The target is the periplasmic nitrate reductase chaperone NapD from Selenomonas.

Target sequence: MAIASLILQLEPGKAEQVQASLSSFSQLNIEKTTPTGELILVAEESSLTKLQQLCFDLEKIPGILGVLPSYVTTADEDDTDDSQN

Starting minibinder: SSLLELMYIAFIINLKQFLKRKGVSGIDVDKIVNERYNEFLKKYKGYSEEEKVKKFKFLQKEIMREIIRKIRQ

Predicted complex (target, then binder):
Amino acid sequence: MAIASLILQLEPGKAEQVQASLSSFSQLNIEKTTPTGELILVAEESSLTKLQQLCFDLEKIPGILGVLPSYVTTADEDDTDDSQN
Amino acid sequence: SSLLELMYIAFIINLKQFLKRKGVSGIDVDKIVNERYNEFLKKYKGYSEEEKVKKFKFLQKEIMREIIRKIRQ
């Protein structure tokens, strides 16, 4: 299980359209909108590979200019991926 | 909002979801991250945004290790 926070940059005026498109993704929650038009999401996927594919899929949505995975963690208690640098 | 501010906000959100999935309560993520972020901004005042982002990624790893250690106590 991989947990990522995603920063989405949107075309001006596209926030409602993009949020509607995001509702079809059950693995996402919209956590915050910014005054400058970004969305901050939390995504959960079963693997890092699926998380990467999700980011590619999001980039294809009309109104999204960019997708930035800000930080990735695992929910697994025995997994300390940030310690393996 | 600057990229650094966005990363800061997103990191708090990520940590809260991580702790929720672990079933952990009693860790004040906002306080821990905010205190470390304010120290970070003072320490790297005058650095370029690119350098600050690079340094912030290391800070995120340090904070995560601190949180994992608290969980294991």
């Amino acid at each position: 299980m991989a947990i990522a926070s995603l920063i989405l940059q949107l075309e001006p005026g596209k926030a409602e359209q993009v949020q509607a498109s995001l509702s079809s993704f059950s693995q996402l929650n919209i956590e915050k909108t910014t005054p400058t038009g970004e969305l901050i999401l939390v995504a959960e996927e079963s693997s890092l590979t699926k998380l990467q594919q999700l980011c590619f899929d999001l980039e294809k949505i009309p109104g999204i200019l960019g997708v930035l995975p800000s930080y990735v963690t695992t929910a697994d208690e025995d997994d300390t991926d940030d310690s393996q640098n | 909002s600057s990229l650094l501010e966005l990363m800061y906000i997103a990191f708090i959100i990520n940590l809260k979801q991580f702790l929720k999935r672990k079933g952990v309560s009693g860790i004040d993520v906002d306080k821990i991250v905010n205190e470390r972020y304010n120290e970070f901004l003072k320490k790297y005042k005058g650095y370029s945004e690119e350098e600050k982002v690079k340094k912030f990624k290391f800070l995120q790893k340090e904070i995560m290790r601190e949180i994992i250690r608290k969980i294991r106590q």

All structures and effects described here come from a structure prediction model rather than from measurement, so real binding may differ.

## Variant 1

With p.Leu6Val, the binder is predicted to bind more weakly than the starting design, which remains the incumbent. Leu6, on the binder's first helix, rests against target Ile7, Thr34 and Glu38, whereas the valine version cannot be placed reliably. Valine is shorter and less comfortable in a helix, and either property could be responsible.

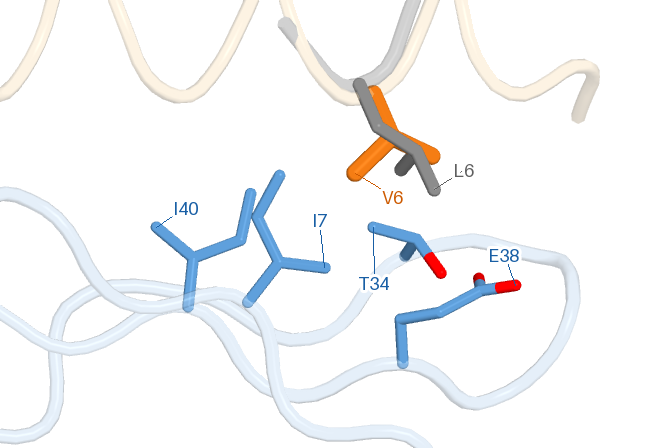
The p.Leu6Val edit, with the old side chain in gray, the new one in orange, and target Ile7, Thr34, Glu38 and Ile40 in blue. In every panel, a dashed line is a polar contact in that particular model; the description keeps to bonds found in a majority of the models.

## Variant 2

The pair p.Lys22Tyr/p.Lys61His underperforms in silico. On helix 1, Tyr22 meets target Ala75 as the lysine does. On helix 3, His61 turns a glancing contact with target Tyr71 into packing and a hydrogen bond. These contacts do not explain the loss, though removing lysines near NapD's acidic tail may be costly.

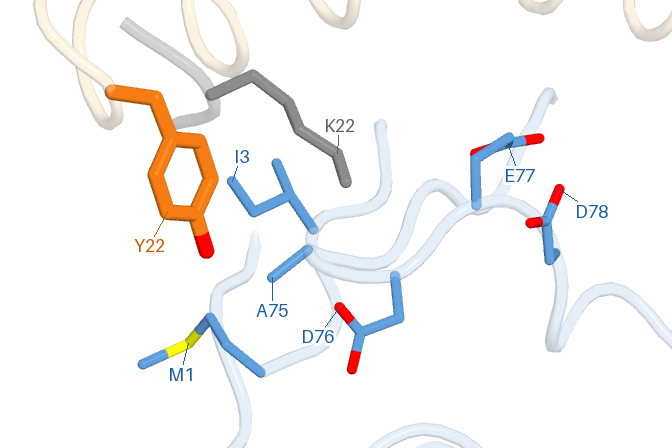
The p.Lys22Tyr edit beside target Met1, Ile3 and Ala75 through Asp78.

## Variant 3

For p.Lys22Phe, the predicted effect is negative. The ring only grazes target Ala75, and binder Asn14 loses its hydrogen bond to the backbone of target Ile3. A flexible, positive side chain may suit this acidic neighborhood better than either aromatic replacement.

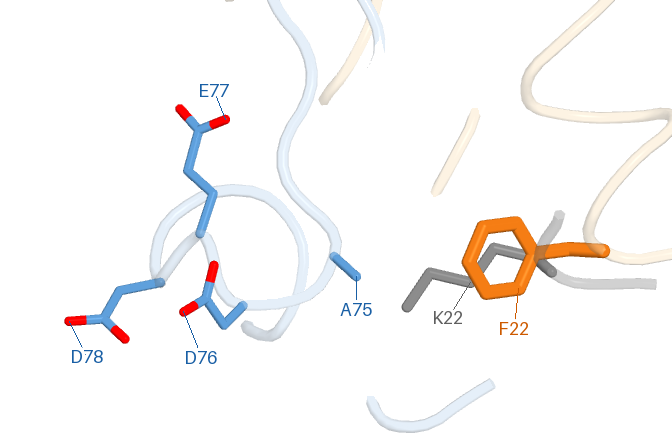
The p.Lys22Phe edit with target Ala75, Asp76, Glu77 and Asp78.

## Variant 4

The p.Leu6Ala variant is predicted to bind more weakly. As with valine, no trustworthy binding arrangement emerges. Alanine favors helices, so the likelier shared problem is reach: neither small residue would fill leucine's place against target Ile7, Thr34 and Glu38.

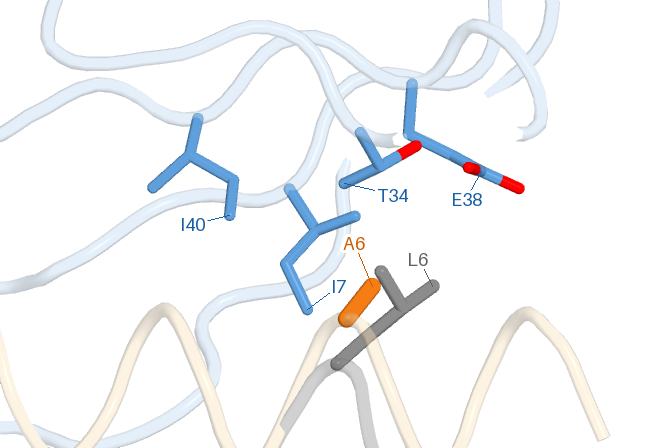
The p.Leu6Ala edit facing target Ile7, Thr34, Glu38 and Ile40.

## Variant 5

The single edit p.Ile13Phe outperforms the starting design by a wide margin in silico and becomes the incumbent. In the middle of helix 1, Ile13 touches target Glu31 and Val42, while Phe13 lies against Glu31 and Lys32. The broad ring plausibly covers the hydrocarbon stems of those charged residues better.

Nearby contacts shift too. Binder Asn14 trades its hydrogen bond to the target's Ile3 backbone for one to Ser5, and binder Ala10 lets go of target Ser5 and Ile7.

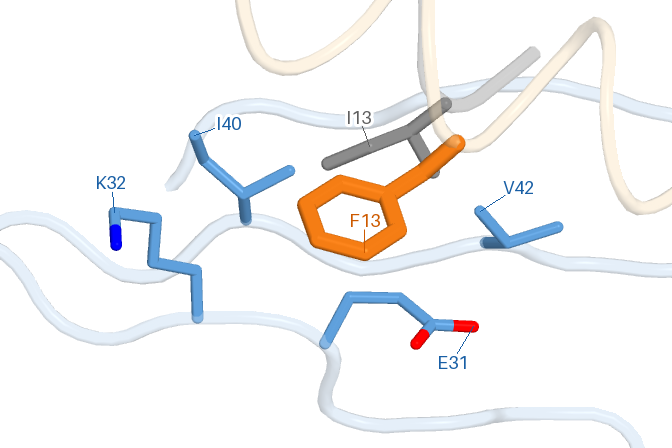
The p.Ile13Phe edit among target Glu31, Lys32, Ile40 and Val42.

## Variant 6

Adding p.Phe11Gln to the new incumbent has a negative predicted effect. Binder Phe11 leans on target Tyr71, but glutamine finds no lasting partner, and binder Asn14 slips from target Ser5 back to the Ile3 backbone. The aromatic pairing probably helps keep helix 1 seated.

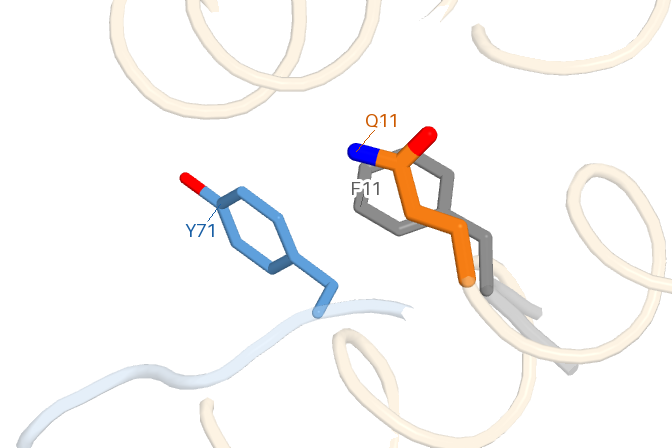
The p.Phe11Gln edit next to target Tyr71.

## Variant 7

Weaker binding is predicted for p.Leu6Met/p.Phe18His. Met6 keeps leucine's contacts with target Ile7 and Glu38 and adds Thr34. Farther along helix 1, His18 touches target Ala75 instead of phenylalanine's partners, Thr73 and Glu77. Binder Asn14 also loses its hydrogen bond to target Ser5, and binder Met64 leaves Thr73. Poorer coverage of Thr73 is a possible cause, but the edits are not separated.

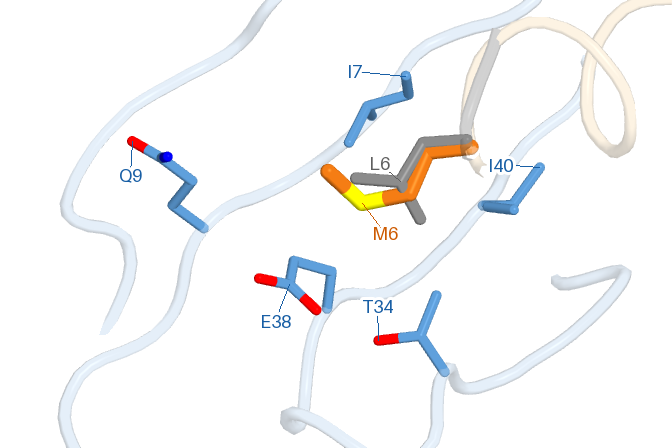
The p.Leu6Met edit with target Ile7, Gln9, Thr34, Glu38 and Ile40.

## Variant 8

The combination p.Phe18Asn/p.Arg65Trp underperforms in silico. Asn18 replaces ring contacts against target Thr73 and Glu77 with a hydrogen bond to Thr73. On helix 3, Trp65 reaches target Asp78, where arginine has no stable contact. These gains may not repay the lost nonpolar surface or positive charge.

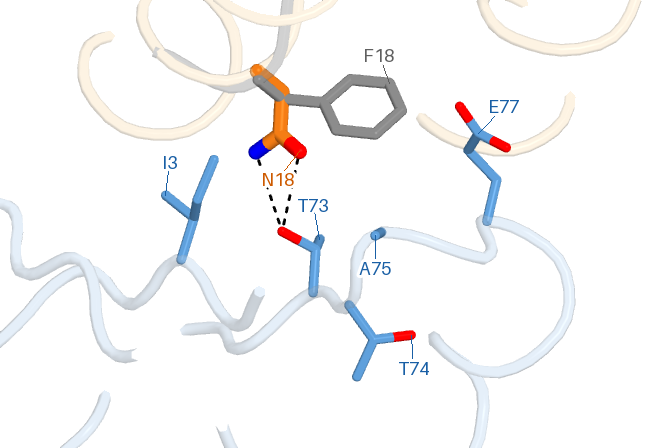
The p.Phe18Asn edit near target Ile3, Thr73, Thr74, Ala75 and Glu77.

## Variant 9

Predicted binding is essentially unchanged by p.Gln60Met, and the incumbent stays. Both side chains lie against target Tyr71 from helix 3, which suggests that this contact depends more on their similar length than on polarity.

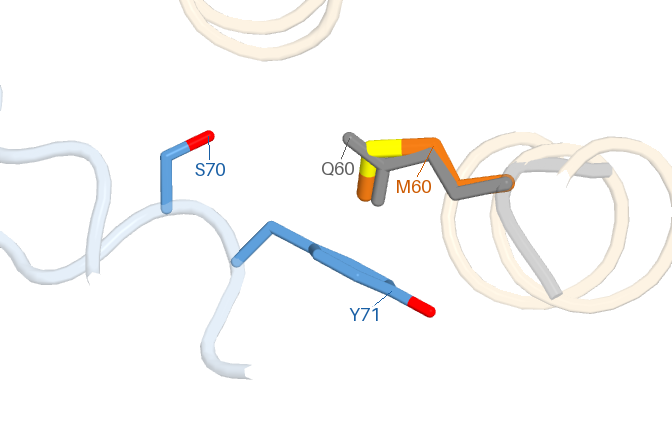
The p.Gln60Met edit beside target Ser70 and Tyr71.

## Variant 10

With p.Met7Glu/p.Gln17Glu, the predicted effect is strongly negative. Met7 only brushes target Ile7 and Ser70, and Glu7 gains a hydrogen bond to Ser70. Glu17 still touches target Ile3 and Val42, but it loses glutamine's hydrogen bond to Glu44 and puts a negative charge close to target Glu31 and Glu44. Repulsion is the likeliest explanation, although Glu7 could contribute.

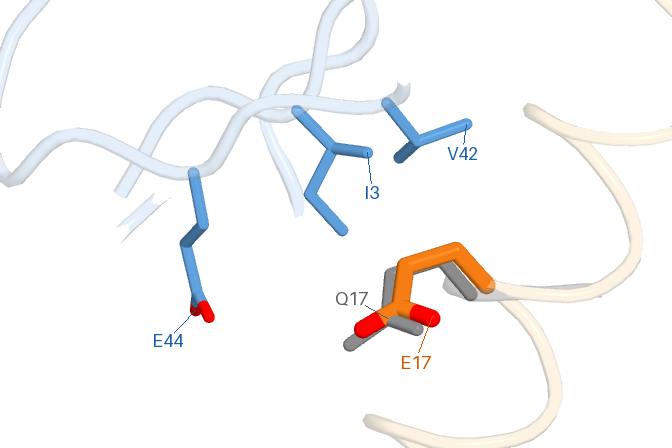
The p.Gln17Glu edit facing target Ile3, Val42 and Glu44.

## Variant 11

The p.Leu6Gln/p.Ile9Thr variant is predicted to bind far more weakly. In the incumbent, binder Leu6 covers target Ile7 and Glu38, and binder Ile9 covers target Lys32 and Ile40. With both made polar, the binder's placement becomes uncertain, consistent with the loss of a hydrophobic anchor early in helix 1.

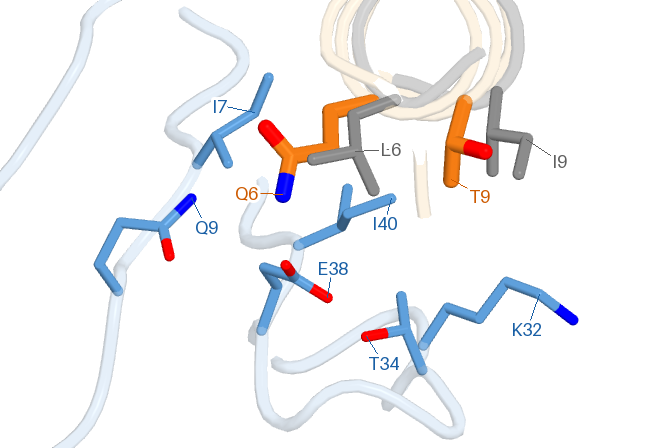
The p.Leu6Gln/p.Ile9Thr variant overlaid on the incumbent's pose, with target Ile7, Lys32, Glu38 and Ile40.

## Variant 12

The pair p.Asn14His/p.Met64His is predicted to bind more tightly, and both edits are carried forward. His14 retains asparagine's hydrogen bonds to target Ser5, Thr73 and the Tyr71 backbone, and adds one to the Ser5 backbone. Its ring also spreads across the target strands carrying Ile3 to Ser5 and Tyr71 to Thr73.

On helix 3, His64 keeps methionine's contacts with target Tyr71 and Thr73 and forms a hydrogen bond to Tyr71. Binder Lys22 loses its bond to the target's Ala75 backbone. Histidine seems to suit this surface by combining polar atoms with a flat face, though neither edit is tested alone.

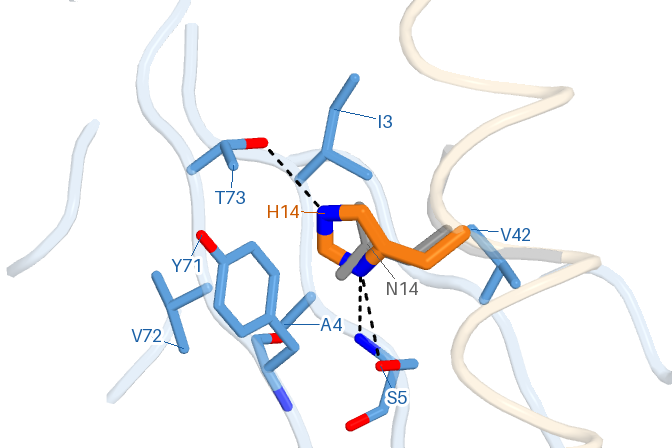
The p.Asn14His edit among target Ile3 to Ser5, Val42 and Tyr71 to Thr73.

## Variant 13

The predicted effect of p.Arg72Leu is neutral, so it is not kept. At the end of helix 3, Arg72 forms a salt bridge with target Asp78, while leucine has no steady partner. Binder Gln17 also loses contact with target Ile3. The bridge apparently contributes little, as is common at interface edges.

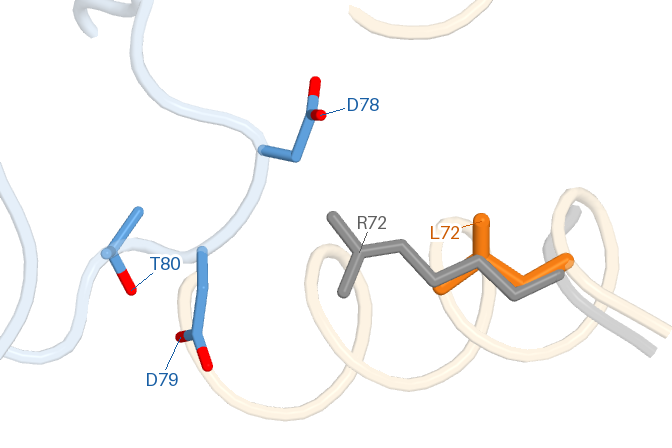
The p.Arg72Leu edit near target Asp78, Asp79 and Thr80.

## Variant 14

Together, p.Leu15His/p.Gln17Ala outperform the incumbent in silico and replace it. His15 settles against target Tyr71, whereas leucine makes no persistent contact. Ala17 gives up the hydrogen bond to target Glu44 and only skims Ile3 and Val42. Binder His64 also loses its hydrogen bond to Tyr71 and its contact with target Thr73.

The contacts explain the gain only partly. The new ring contact may help, or alanine may stabilize helix 1 and relieve crowding.

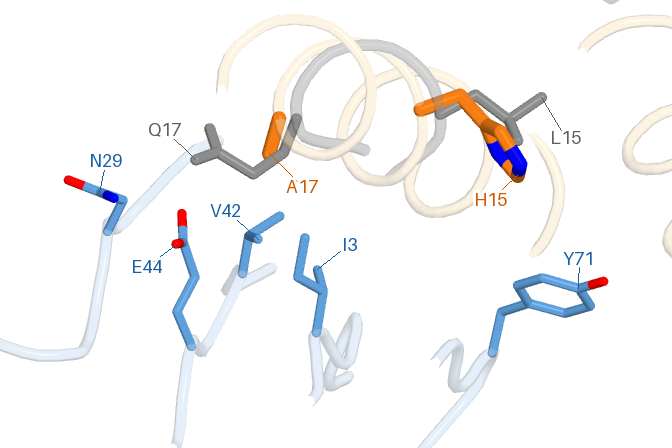
The p.Leu15His/p.Gln17Ala edits with target Ile3, Asn29, Val42, Glu44 and Tyr71.

## Variant 15

A negative predicted effect follows p.Ser1Thr/p.Ala10Asp. At the binder's N-terminus, Thr1 loses serine's backbone hydrogen bond to target Thr36. Asp10 keeps alanine's contact with target Ile40, adds Ser5 and bonds to the backbone of target Leu6. Meanwhile, binder His14 loses its packing and backbone bond at Ser5, and binder Ile9 leaves target Lys32. Aspartate may be displacing its neighbors, and burying its charge would add a cost.

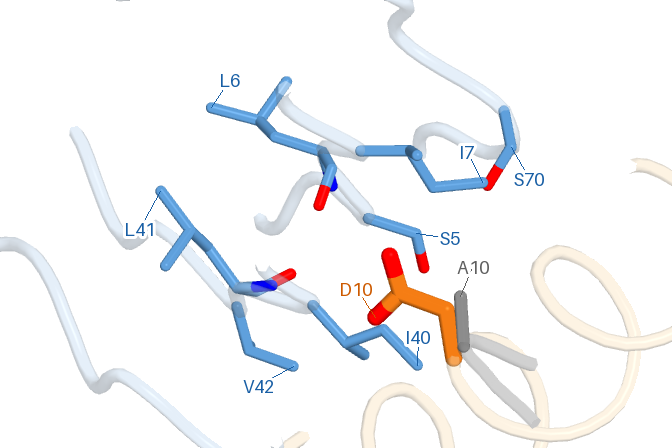
The p.Ala10Asp edit against target Ser5 to Ile7, Ile40 to Val42 and Ser70.

## Variant 16

In silico, p.Phe13Leu/p.Arg21Ile underperforms. Leu13 still touches target Glu31 but no longer reaches Lys32. Arg21 lies along target Met1 and Ile3 and forms a salt bridge with Glu44, while Ile21 touches Ile3 and Glu44 without pairing charges. Either loss could matter, and binder Lys22 regaining its bond to the target's Ala75 backbone does not compensate.

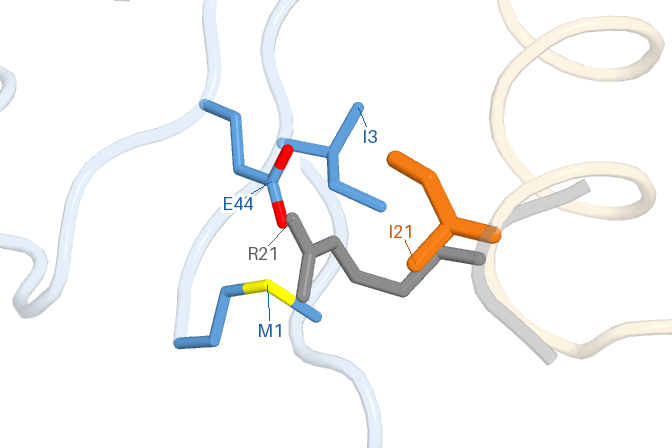
The p.Arg21Ile edit beside target Met1, Ile3 and Glu44.

## Variant 17

Much weaker binding is predicted for p.Ala10Leu/p.Phe18Trp. Leu10 extends beyond target Ile40 to target Ser5, Leu6 and Leu41. Trp18 keeps target Ile3 but exchanges Thr73 for a hydrogen bond to the Thr74 backbone.

As in the Asp10 variant, binder Ser1 loses target Thr36, binder Ile9 loses target Lys32, and binder His14 loses its bond to the Ser5 backbone. That recurrence suggests that a larger residue at position 10 pushes the helix out of place, though tryptophan may share the blame.

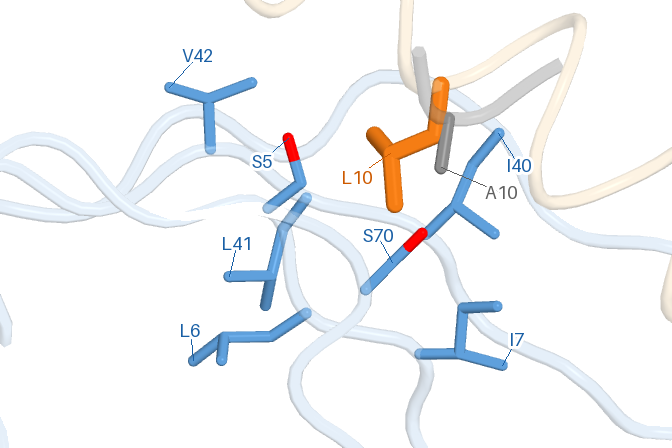
The p.Ala10Leu edit with target Ser5 to Ile7, Ile40 to Val42 and Ser70.

## Variant 18

The p.Phe18Leu/p.Lys22Arg variant roughly matches the incumbent in silico and is not adopted. Leu18 holds target Ile3 but drops Thr73, and binder Arg21 moves off Ile3. Arg22 forms a salt bridge with target Glu77, where lysine merely brushes Asp76. The gain and losses may cancel, or all may be minor.

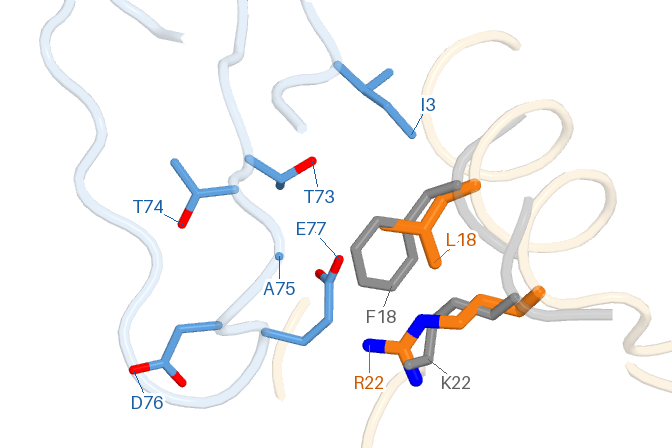
The p.Phe18Leu/p.Lys22Arg edits near target Ile3 and Thr73 through Glu77.

## Variant 19

With p.His14Gln, the binder is predicted to bind more weakly, so histidine stays. Glutamine forms hydrogen bonds to target Ser5 and the Ile3 and Tyr71 backbones. However, it lacks histidine's packing against target Ile3, Val72 and Thr73, and its bonds to Thr73 and the Ser5 backbone. This single edit supports a contribution from His14 itself, probably through the fit of its ring.

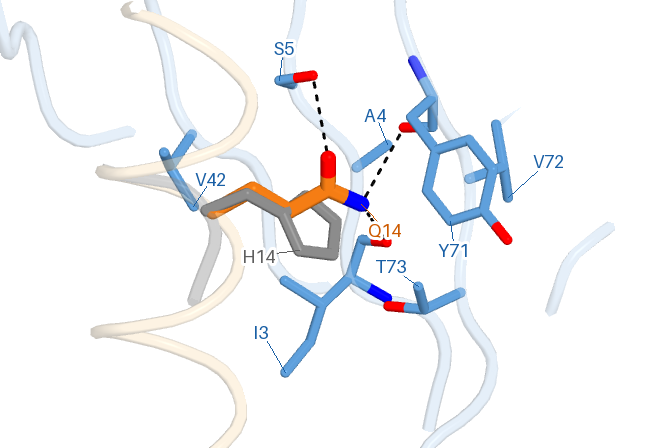
The p.His14Gln edit amid target Ile3 to Ser5, Val42 and Tyr71 to Thr73.

## The final design

The best design overall is variant 14, which carries p.Ile13Phe/p.Asn14His/p.Leu15His/p.Gln17Ala/p.Met64His. It is predicted to bind far more tightly than the starting design, with a confidently modelled interface.

Final sequence: SSLLELMYIAFIFHHKAFLKRKGVSGIDVDKIVNERYNEFLKKYKGYSEEEKVKKFKFLQKEIHREIIRKIRQ

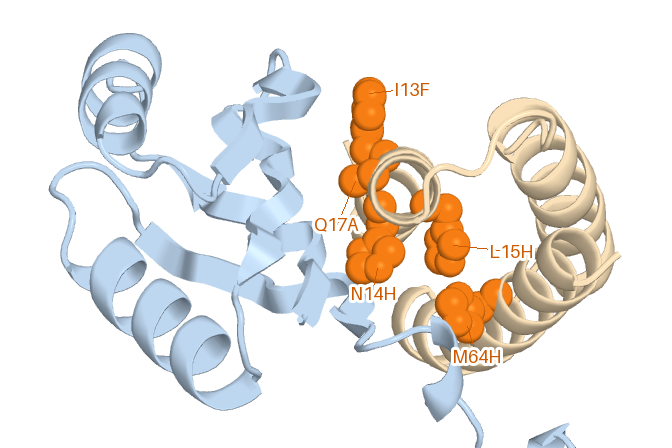
The final complex, with NapD in pale blue, the binder in pale orange, and side chains that differ from the start as orange spheres.

## What NapD wants from a binder

The predictions favor a binder whose first helix lies across NapD's strands. At its center, they favor an aromatic ring at position 13, over target Glu31 and Lys32, and histidine at 14, which both packs and forms hydrogen bonds between target Ser5 and Thr73. Binder Leu6 and Ile9 supply hydrophobic cover for target Ile7 and Ile40. Binder Phe11, His15, Gln60 and His64 surround target Tyr71, with Phe11 the best supported individually and methionine tolerated at 60.

Paired edits give less certain support for small residues at binder positions 10 and 17, phenylalanine or leucine at 18, and arginine at 21 facing target Glu44. Position 22 appears to prefer a positive side chain to an aromatic one.

The predictions disfavor shortening binder Leu6, making positions 6 and 9 polar, enlarging position 10, and placing a negative charge near target Glu31 and Glu44. Several variants that underperform gain hydrogen bonds, so a new contact is best judged alongside what it does to the existing contacts of helix 1.